# Minibinder design against a thioredoxin domain-containing protein

The target is a thioredoxin domain-containing protein from Gammaproteobacteria.

Target sequence: MKHSISIIFLTLFLFSHSYAAFNQAPEINLPGTDGKVSLEQYKGKVIYLDFWASWCKPCKISFPWLHDIKQRYADQGFEIIAISLDNERKLADEFLAKMDVNFTVAFDESGKSASAYKLKGMPSSYLIGRDGKVYASHIGFREKDKAKLEQVIRDLLNK

Starting binder sequence: MITIKELLNEEILESLSDEEVLEALEENEEEFIKLMKKAADVNPSFKIMLQAMEQYGMGPEDFDISALKKFLKEAIKDGVVLE

A model of the two together, with the target as the first chain:
């Protein structure tokens, strides 16, 4: 009597593309173009938090791209919060008057939010998930950075 | 070659094109950083721009030229000198 036991091994290759959450995003409470801006207001959205200044040339170069990605992803729960580090609101306002801005702008003349995020470069960006955690950060802005940053945005939107 | 000391003269600065100002700052980057340090000691509003140069490796070409010219004008008003 021969008992044949056929064992079917179903091998599942699980490729996990996981973005490690660092920590809860430091809260902001800043004046904005249309009233107070806080991260709590945007909970449930993927947030691109951008630190900029009117004197920063790469920051100026990034704004048309920020407009484009906001326009393309807003319907999926994507928001951009661009925090000015200009020490005078007038300087930030002059910069913004030359731009076509479709995203949220806040003003941090004191630099307290920059200190809370421990900025190490300009521009600096932080990708905040729907749960309020920081999933990625990036220093600088160059053409080669666009595709990588946009892929992270898409991944966070699809979580 | 236009020196940083010459850029700290309002009449000379006003006579220069944006390209001439940028070239002078680029050719004299070490002295420009020294100027920014002195300016930030007098006017703390320049500390973030100084940090961008010292810690982030930003050169004059990484700044909006109108911001660079405003900085130079403010440094003149503040009486900043290089020695």
């Amino acid at each position: 009597m021969k008992h044949s036991i056929s064992i079917i091994f179903l091998t599942l290759f699980l490729f996990s593309h996981s973005y490690a959450a660092f920590n809860q995003a430091p809260e902001i409470n800043l004046p904005g173009t249309d009233g107070k801006v806080s991260l709590e207001q945007y909970k449930g959205k993927v947030i691109y938090l951008d630190f900029w200044a009117s004197w920063c040339k790469p920051c100026k170069i990034s704004f048309p791209w920020l407009h484009d990605i906001k326009q393309r992803y807003a319907d999926q729960g994507f928001e951009i919060i661009a925090i000015s580090l200009d020490n005078e609101r007038k300087l930030a306002d002059e910069f913004l008057a030359k731009m076509d801005v479709n995203f949220t702008v806040a003003f941090d003349e004191s630099g307290k939010s920059a200190s809370a995020y421990k900025l190490k470069g300009m521009p600096s960006s932080y990708l905040i998930g729907r749960d309020g955690k920081v999933y990625a950060s990036h220093i600088g802005f160059r053409e080669k950075d666009k595709a990588k940053l946009e892929q992270v945005i898409r991944d966070l939107l699809n979580k | 070659m236009i020196t940083i000391k010459e850029l700290l003269n309002e009449e000379i600065l006003e006579s220069l094109s944006d390209e001439e100002v940028l070239e002078a700052l680029e050719e004299n980057e070490e002295e420009f950083i020294k100027l920014m340090k002195k300016a930030a000691d007098v006017n703390p509003s320049f500390k973030i721009m100084l940090q961008a140069m010292e810690q982030y490796g930003m050169g004059p070409e990484d700044f909006d030229i109108s911001a660079l010219k405003k900085f130079l004008k403010e440094a003149i008003k503040d009486g900043v000198v290089l020695e």

All structures and binding effects described here are computed rather than measured, and they may be mistaken.

Trial 1. S45K+D62Q is made on the starting design, which serves as the first reference. Binder S45, in helix 5, only grazes target N87, while binder D62, in a loop, forms a hydrogen bond with target K57 from backbone to backbone. Predicted affinity increases, and the variant becomes the reference. K45 lies against N87, hydrogen-bonds to it through the backbone and forms a salt bridge with target E88. Q62 keeps the bond to K57, and binder M58 gains contact with target M122. Pairing a long, positive side chain with E88 is a plausible source of the gain, but the two mutations arrive together and neither can be credited alone.

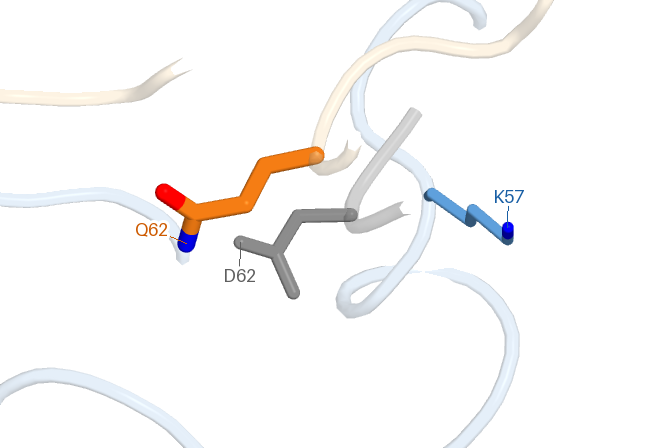
D62Q beside target K57, with the old side chain in gray, the new one in orange and the target's residues in blue. Only one of the repeated predictions is pictured each time, with dashes for its possible hydrogen bonds; only those that persist from model to model count as bonds in the text.

Trial 2. Y56R changes a helix 5 tyrosine that rests on the target loop formed by L119, K120, G121 and M122 and, in the reference, hydrogen-bonds to the backbone of L119. The mutation is predicted to be severely damaging and is dropped. No reliable bound arrangement emerges, so there are no new contacts to examine. Arginine probably cannot stand in for a broad aromatic ring on this stretch, and it would also bring a positive charge close to target K120.

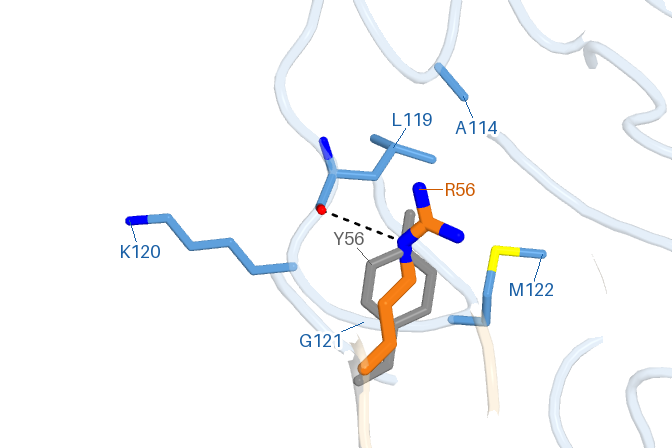
Y56R with target A114, L119, K120, G121 and M122.

Trial 3. M58K alters the binder loop after helix 5, where the methionine touches both W55 and M122 of the target. Predicted affinity is far lower, and the reference keeps M58. The variant cannot be placed on the target with confidence. Lysine is about as long and flexible as methionine, so the likely difficulty is its charged tip, which is costly to shield from water between hydrophobic side chains.

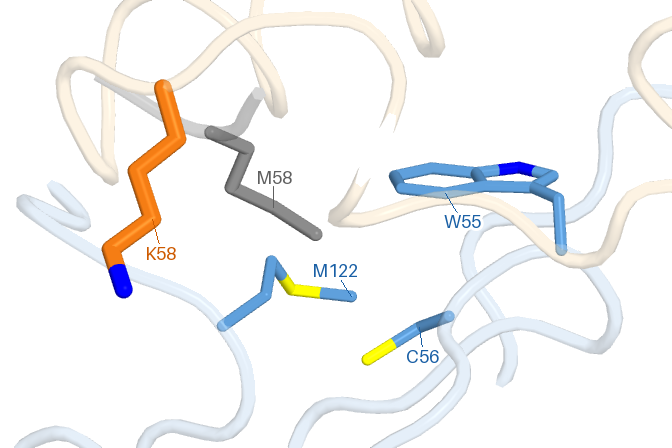
M58K with target W55, C56 and M122, the variant overlaid on the earlier design's pose.

Trial 4. K45P+A52K changes two positions in helix 5. Binder K45 contacts target N87 and forms the salt bridge with E88, and binder A52 sits against target W55. Predicted affinity decreases, so neither mutation is kept. P45 touches E88 but loses the salt bridge and the hydrogen bond to N87. K52 still meets W55 and adds a hydrogen bond to the backbone of target L85. The neighbors rearrange: binder I48 leaves W55 for N87, binder M53 reaches W55, and binder M58 touches target P58. The loss could come from proline's effect on the helix and its contacts, from a long lysine crowding the space beside W55, or from both.

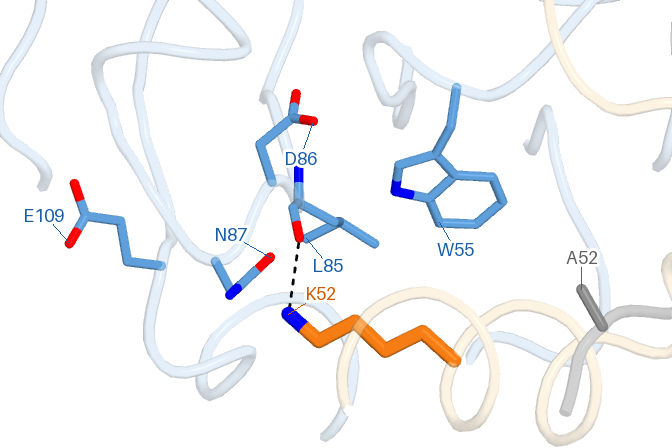
A52K with target W55, L85, D86, N87 and E109, the old binder overlaid on the new pose.

Trial 5. K45S+Y56F restores the original serine at 45 and removes the tyrosine hydroxyl at 56. In the reference, binder K45 engages target N87 and E88, while binder Y56 covers target L119 to M122 and bonds to the L119 backbone. The pair is predicted to be tolerated, with essentially no change, and the reference stays as it is. S45 touches and hydrogen-bonds to N87 but has no salt bridge with E88. F56 covers the same loop without the hydrogen bond. Unless the two effects offset each other, the ring matters more than the hydroxyl at 56, and the salt bridge at 45 is dispensable. This is further reason not to assign the gain in trial 1 to K45 alone.

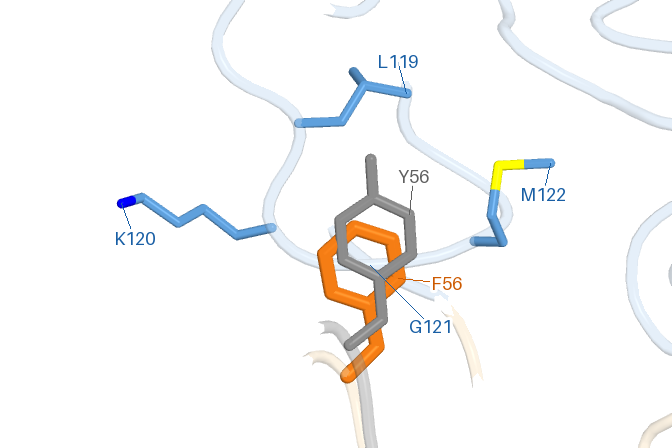
Y56F with target L119, K120, G121 and M122.

Trial 6. A67N replaces an alanine in helix 6 whose methyl group lies against target W55. Predicted affinity decreases sharply, and A67 is retained. The prediction yields no dependable complex for this variant. Asparagine is both larger and more polar than alanine, and the space next to the tryptophan may offer neither room for its amide nor partners for its hydrogen bonds.

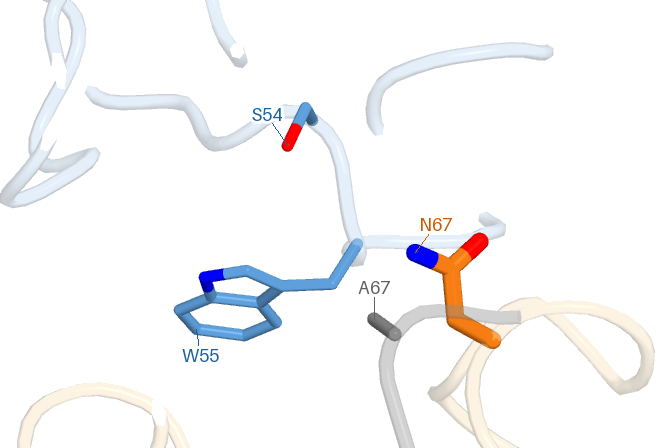
A67N with target S54 and W55.

Trial 7. Y56W changes the ring at binder position 56, where tyrosine lies along target L119 to M122 and hydrogen-bonds to the L119 backbone. The mutation is predicted to be strongly advantageous, and this variant is the new reference. W56 contacts the same residues and also bonds to the L119 backbone, presumably through its indole NH. Elsewhere, binder I48 gains contact with target N87 and a backbone hydrogen bond to it, while binder K45 loses its own bond to N87 and binder M58 loses contact with target M122. The larger ring probably covers the loop more fully, helped by the lack of a side chain on G121. Together with the arginine and phenylalanine variants, this suggests that the site favors a broad aromatic surface.

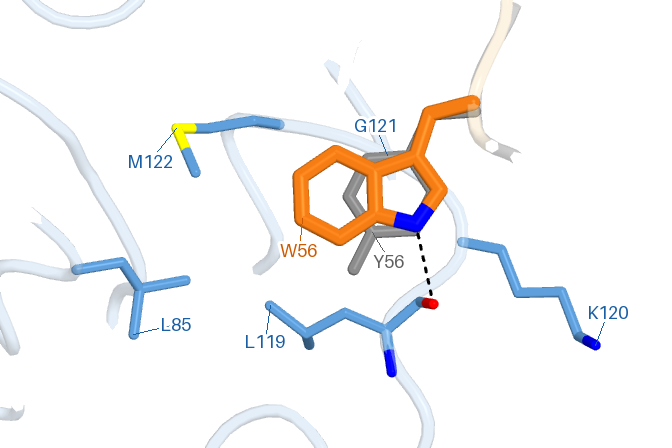
Y56W with target L85, L119, K120, G121 and M122.

Trial 8. F63S+D64E changes neighboring residues in the binder loop before helix 6. F63 leans on target W55, and D64 forms a backbone-to-backbone hydrogen bond with W55 and a salt bridge with target K60. Predicted affinity is much lower for the pair, which is discarded. No trustworthy binding mode is found. Serine removes a large hydrophobic group from beside W55, whereas glutamate keeps the charge and only extends its reach. F63S is therefore the likelier cause on chemical grounds, but neither mutation is tested alone, and D64E could also disturb the loop.

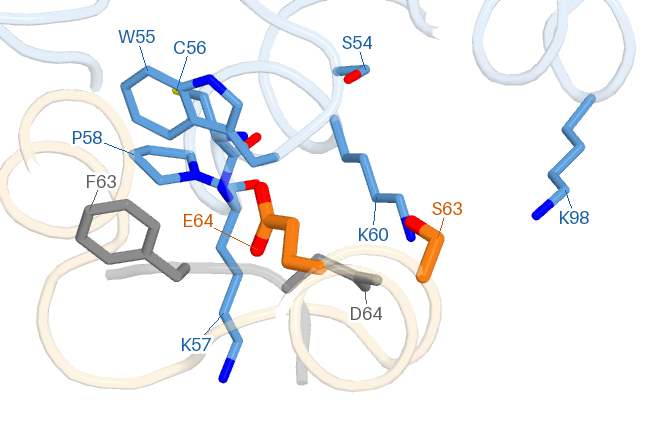
F63S+D64E with target S54, W55, C56, K57, P58, K60 and K98, the variant overlaid on the earlier design's pose.

Trial 9. K34E reverses a charge in binder helix 4, at a position that makes no consistent contact with the target. Predicted affinity is about the same, and the mutation is not carried forward. E34 also stays clear of the target, which probably explains why the sign of its charge matters so little.

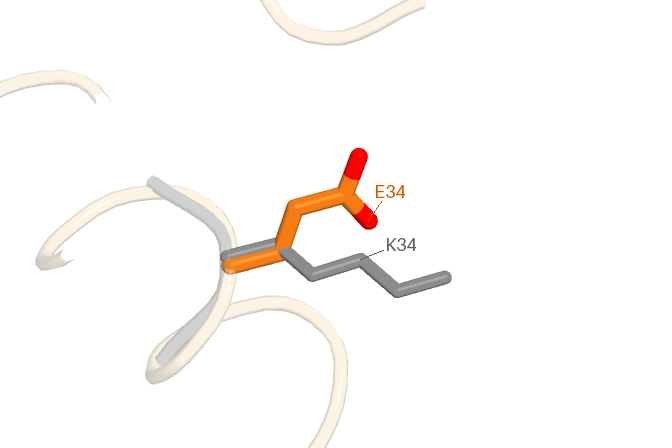
K34E, with no target residue near enough to be drawn.

Trial 10. I48M changes a helix 5 residue that touches target W55, L85 and N87 and has a backbone hydrogen bond to N87. Predicted affinity is higher, so M48 joins the reference. Methionine keeps the contacts with W55 and L85 and the hydrogen bond, although it no longer presses against N87. It gains no new partner, so the contacts alone do not explain the improvement. A flexible, unbranched side chain may simply fit between W55 and L85 better than the branched isoleucine does.

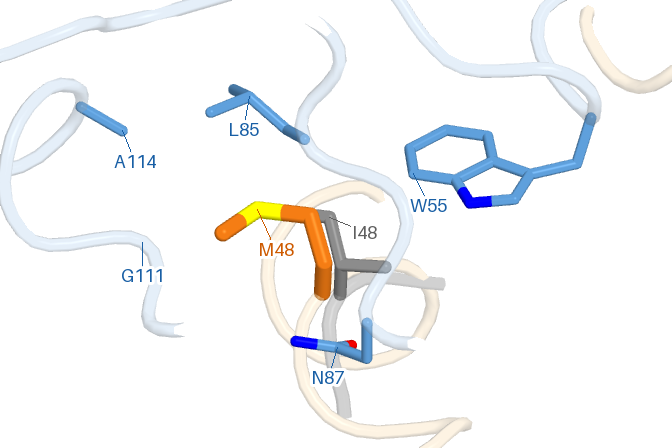
I48M with target W55, L85, N87, G111 and A114.

Trial 11. A67L puts a larger hydrophobic side chain in place of the helix 6 alanine that contacts target W55. This is predicted to be highly damaging, and the reference is unchanged. L67 touches target S54 as well as W55, but binder M48 loses its backbone hydrogen bond to target N87. The added bulk may push the binder out of position, with effects that reach helix 5. Since polar asparagine and nonpolar leucine both fare badly here, size is the likely constraint.

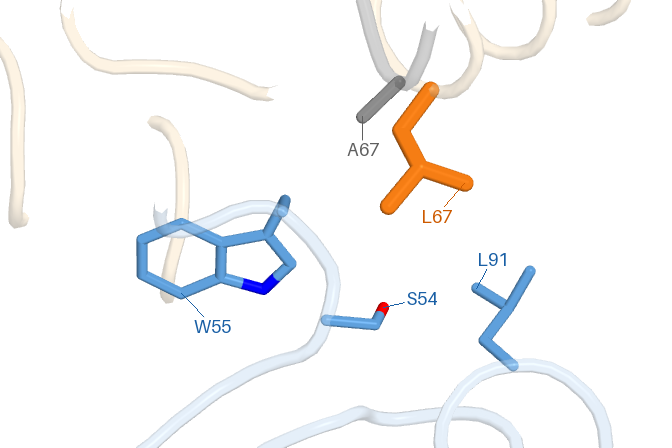
A67L with target S54, W55 and L91.

Trial 12. F46T+M48I changes two residues in helix 5. Binder F46 only brushes target N87, while binder M48 contacts target W55 and L85 and bonds to N87. Predicted affinity decreases greatly, and both mutations are dropped. T46 remains at the fringe of N87, and I48 retains only its contact with W55. Binder K70 switches its salt bridge from target E94 to E88. Trial 10 shows that isoleucine is less favorable than methionine at 48, but the gap there is smaller, so F46T probably adds to the loss. The phenylalanine may support the binder's own fold, something its target contacts would not reveal.

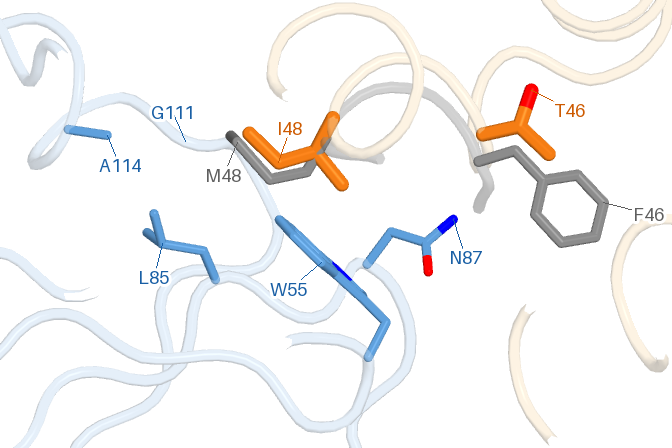
F46T+M48I with target W55, L85, N87, G111 and A114.

Trial 13. M48F places an aromatic ring where binder M48 touches target W55 and L85 and hydrogen-bonds to N87. The variant's predicted affinity is far lower, so methionine stays. F48 contacts target L85 and G111, giving up both W55 and the bond to N87. The rigid ring appears unable to occupy the same space as methionine and settles elsewhere. All three residues tried at 48 are hydrophobic, so shape and flexibility probably account for the differences.

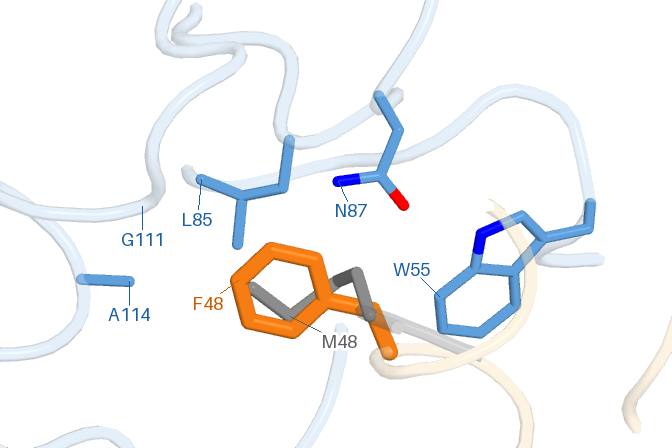
M48F with target W55, L85, N87, G111 and A114.

Trial 14. P44Q replaces a proline near the start of binder helix 5 that has only a glancing contact with target N87. The mutation is predicted to be tolerated, with no clear gain or loss, and the reference keeps P44. Q44 is just as marginal to N87. This position seems to lie at the rim of the interface, where the choice of side chain has little effect.

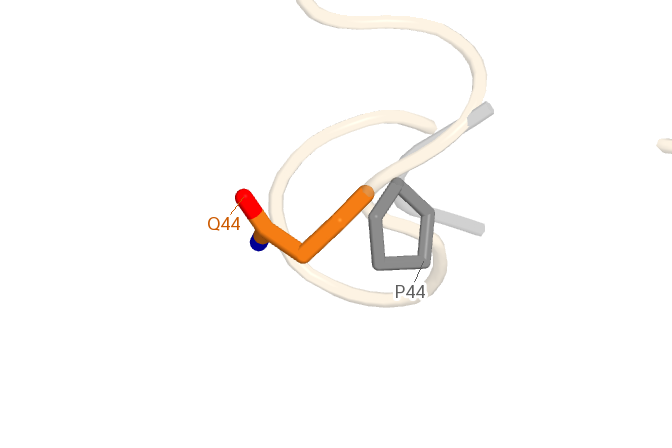
P44Q, with no target residue near enough to be drawn.

Trial 15. M49P+W56L changes two helix 5 residues. Binder M49 lies against target W55, and binder W56 covers target L119 to M122 and bonds to the L119 backbone. Predicted affinity decreases steeply, and neither mutation is adopted. L56 still touches K120, G121 and M122 but loses L119 and the hydrogen bond. P49 stays in contact with target W55, which binder M48 leaves and binder F71 now reaches. Leucine offers less surface than tryptophan, and proline within a helix removes a backbone hydrogen bond and can introduce a kink. Either could explain the result, and the trial does not separate them.

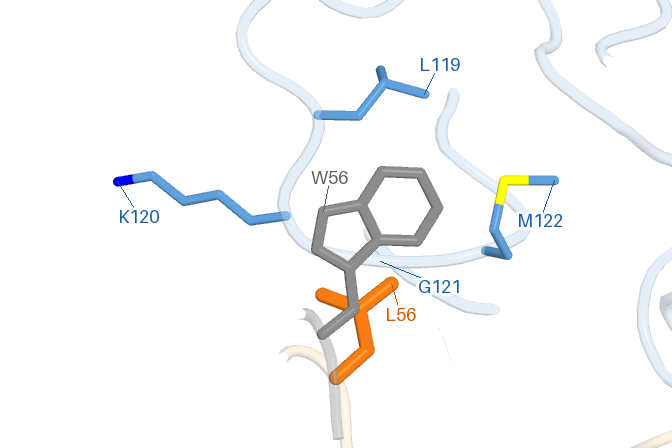
W56L with target L119, K120, G121 and M122.

The best design overall is the reference from trial 10, which carries S45K+I48M+Y56W+D62Q. Its predicted affinity is far higher than that of the starting design, and its interface is modelled with confidence.

Final binder sequence: MITIKELLNEEILESLSDEEVLEALEENEEEFIKLMKKAADVNPKFKMMLQAMEQWGMGPEQFDISALKKFLKEAIKDGVVLE

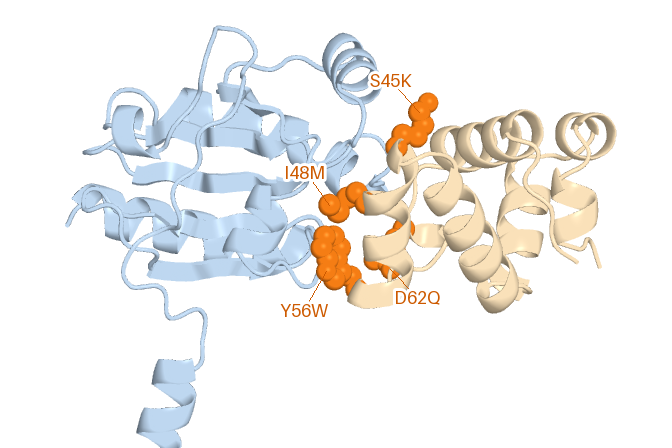
The whole final complex, with the target in pale blue, the binder in pale orange and the side chains that differ from the start as orange spheres.

The predictions favor a binder that surrounds target W55 with closely fitted hydrophobic side chains, here M48, M49, A52, M58, F63 and A67. Position 48 does best with a flexible methionine that also reaches target L85, position 58 favors methionine over lysine, and position 67 favors a residue as small as alanine. The other main anchor is binder position 56, where an aromatic ring covers target L119 to M122. Tryptophan, which also bonds to the L119 backbone, is the best residue tried there.

Polar contacts border this core. Binder K47 and M48 make backbone hydrogen bonds to target N87, and binder Q62 and D64 pair with the backbone of target K57 and W55, respectively. Binder K45, D64 and K70 form salt bridges with target E88, K60 and E94, in that order, though none of these is shown to be essential by itself. Binder positions 34 and 44 accept the changes tried.

The predictions argue against positive charge at binder positions 56 and 58, added bulk at 67 and a phenylalanine at 48. On weaker evidence from paired mutations, they also discourage prolines at 45 or 49, lysine at 52, leucine at 56, glutamate at 64 and loss of the phenylalanines at 46 and 63.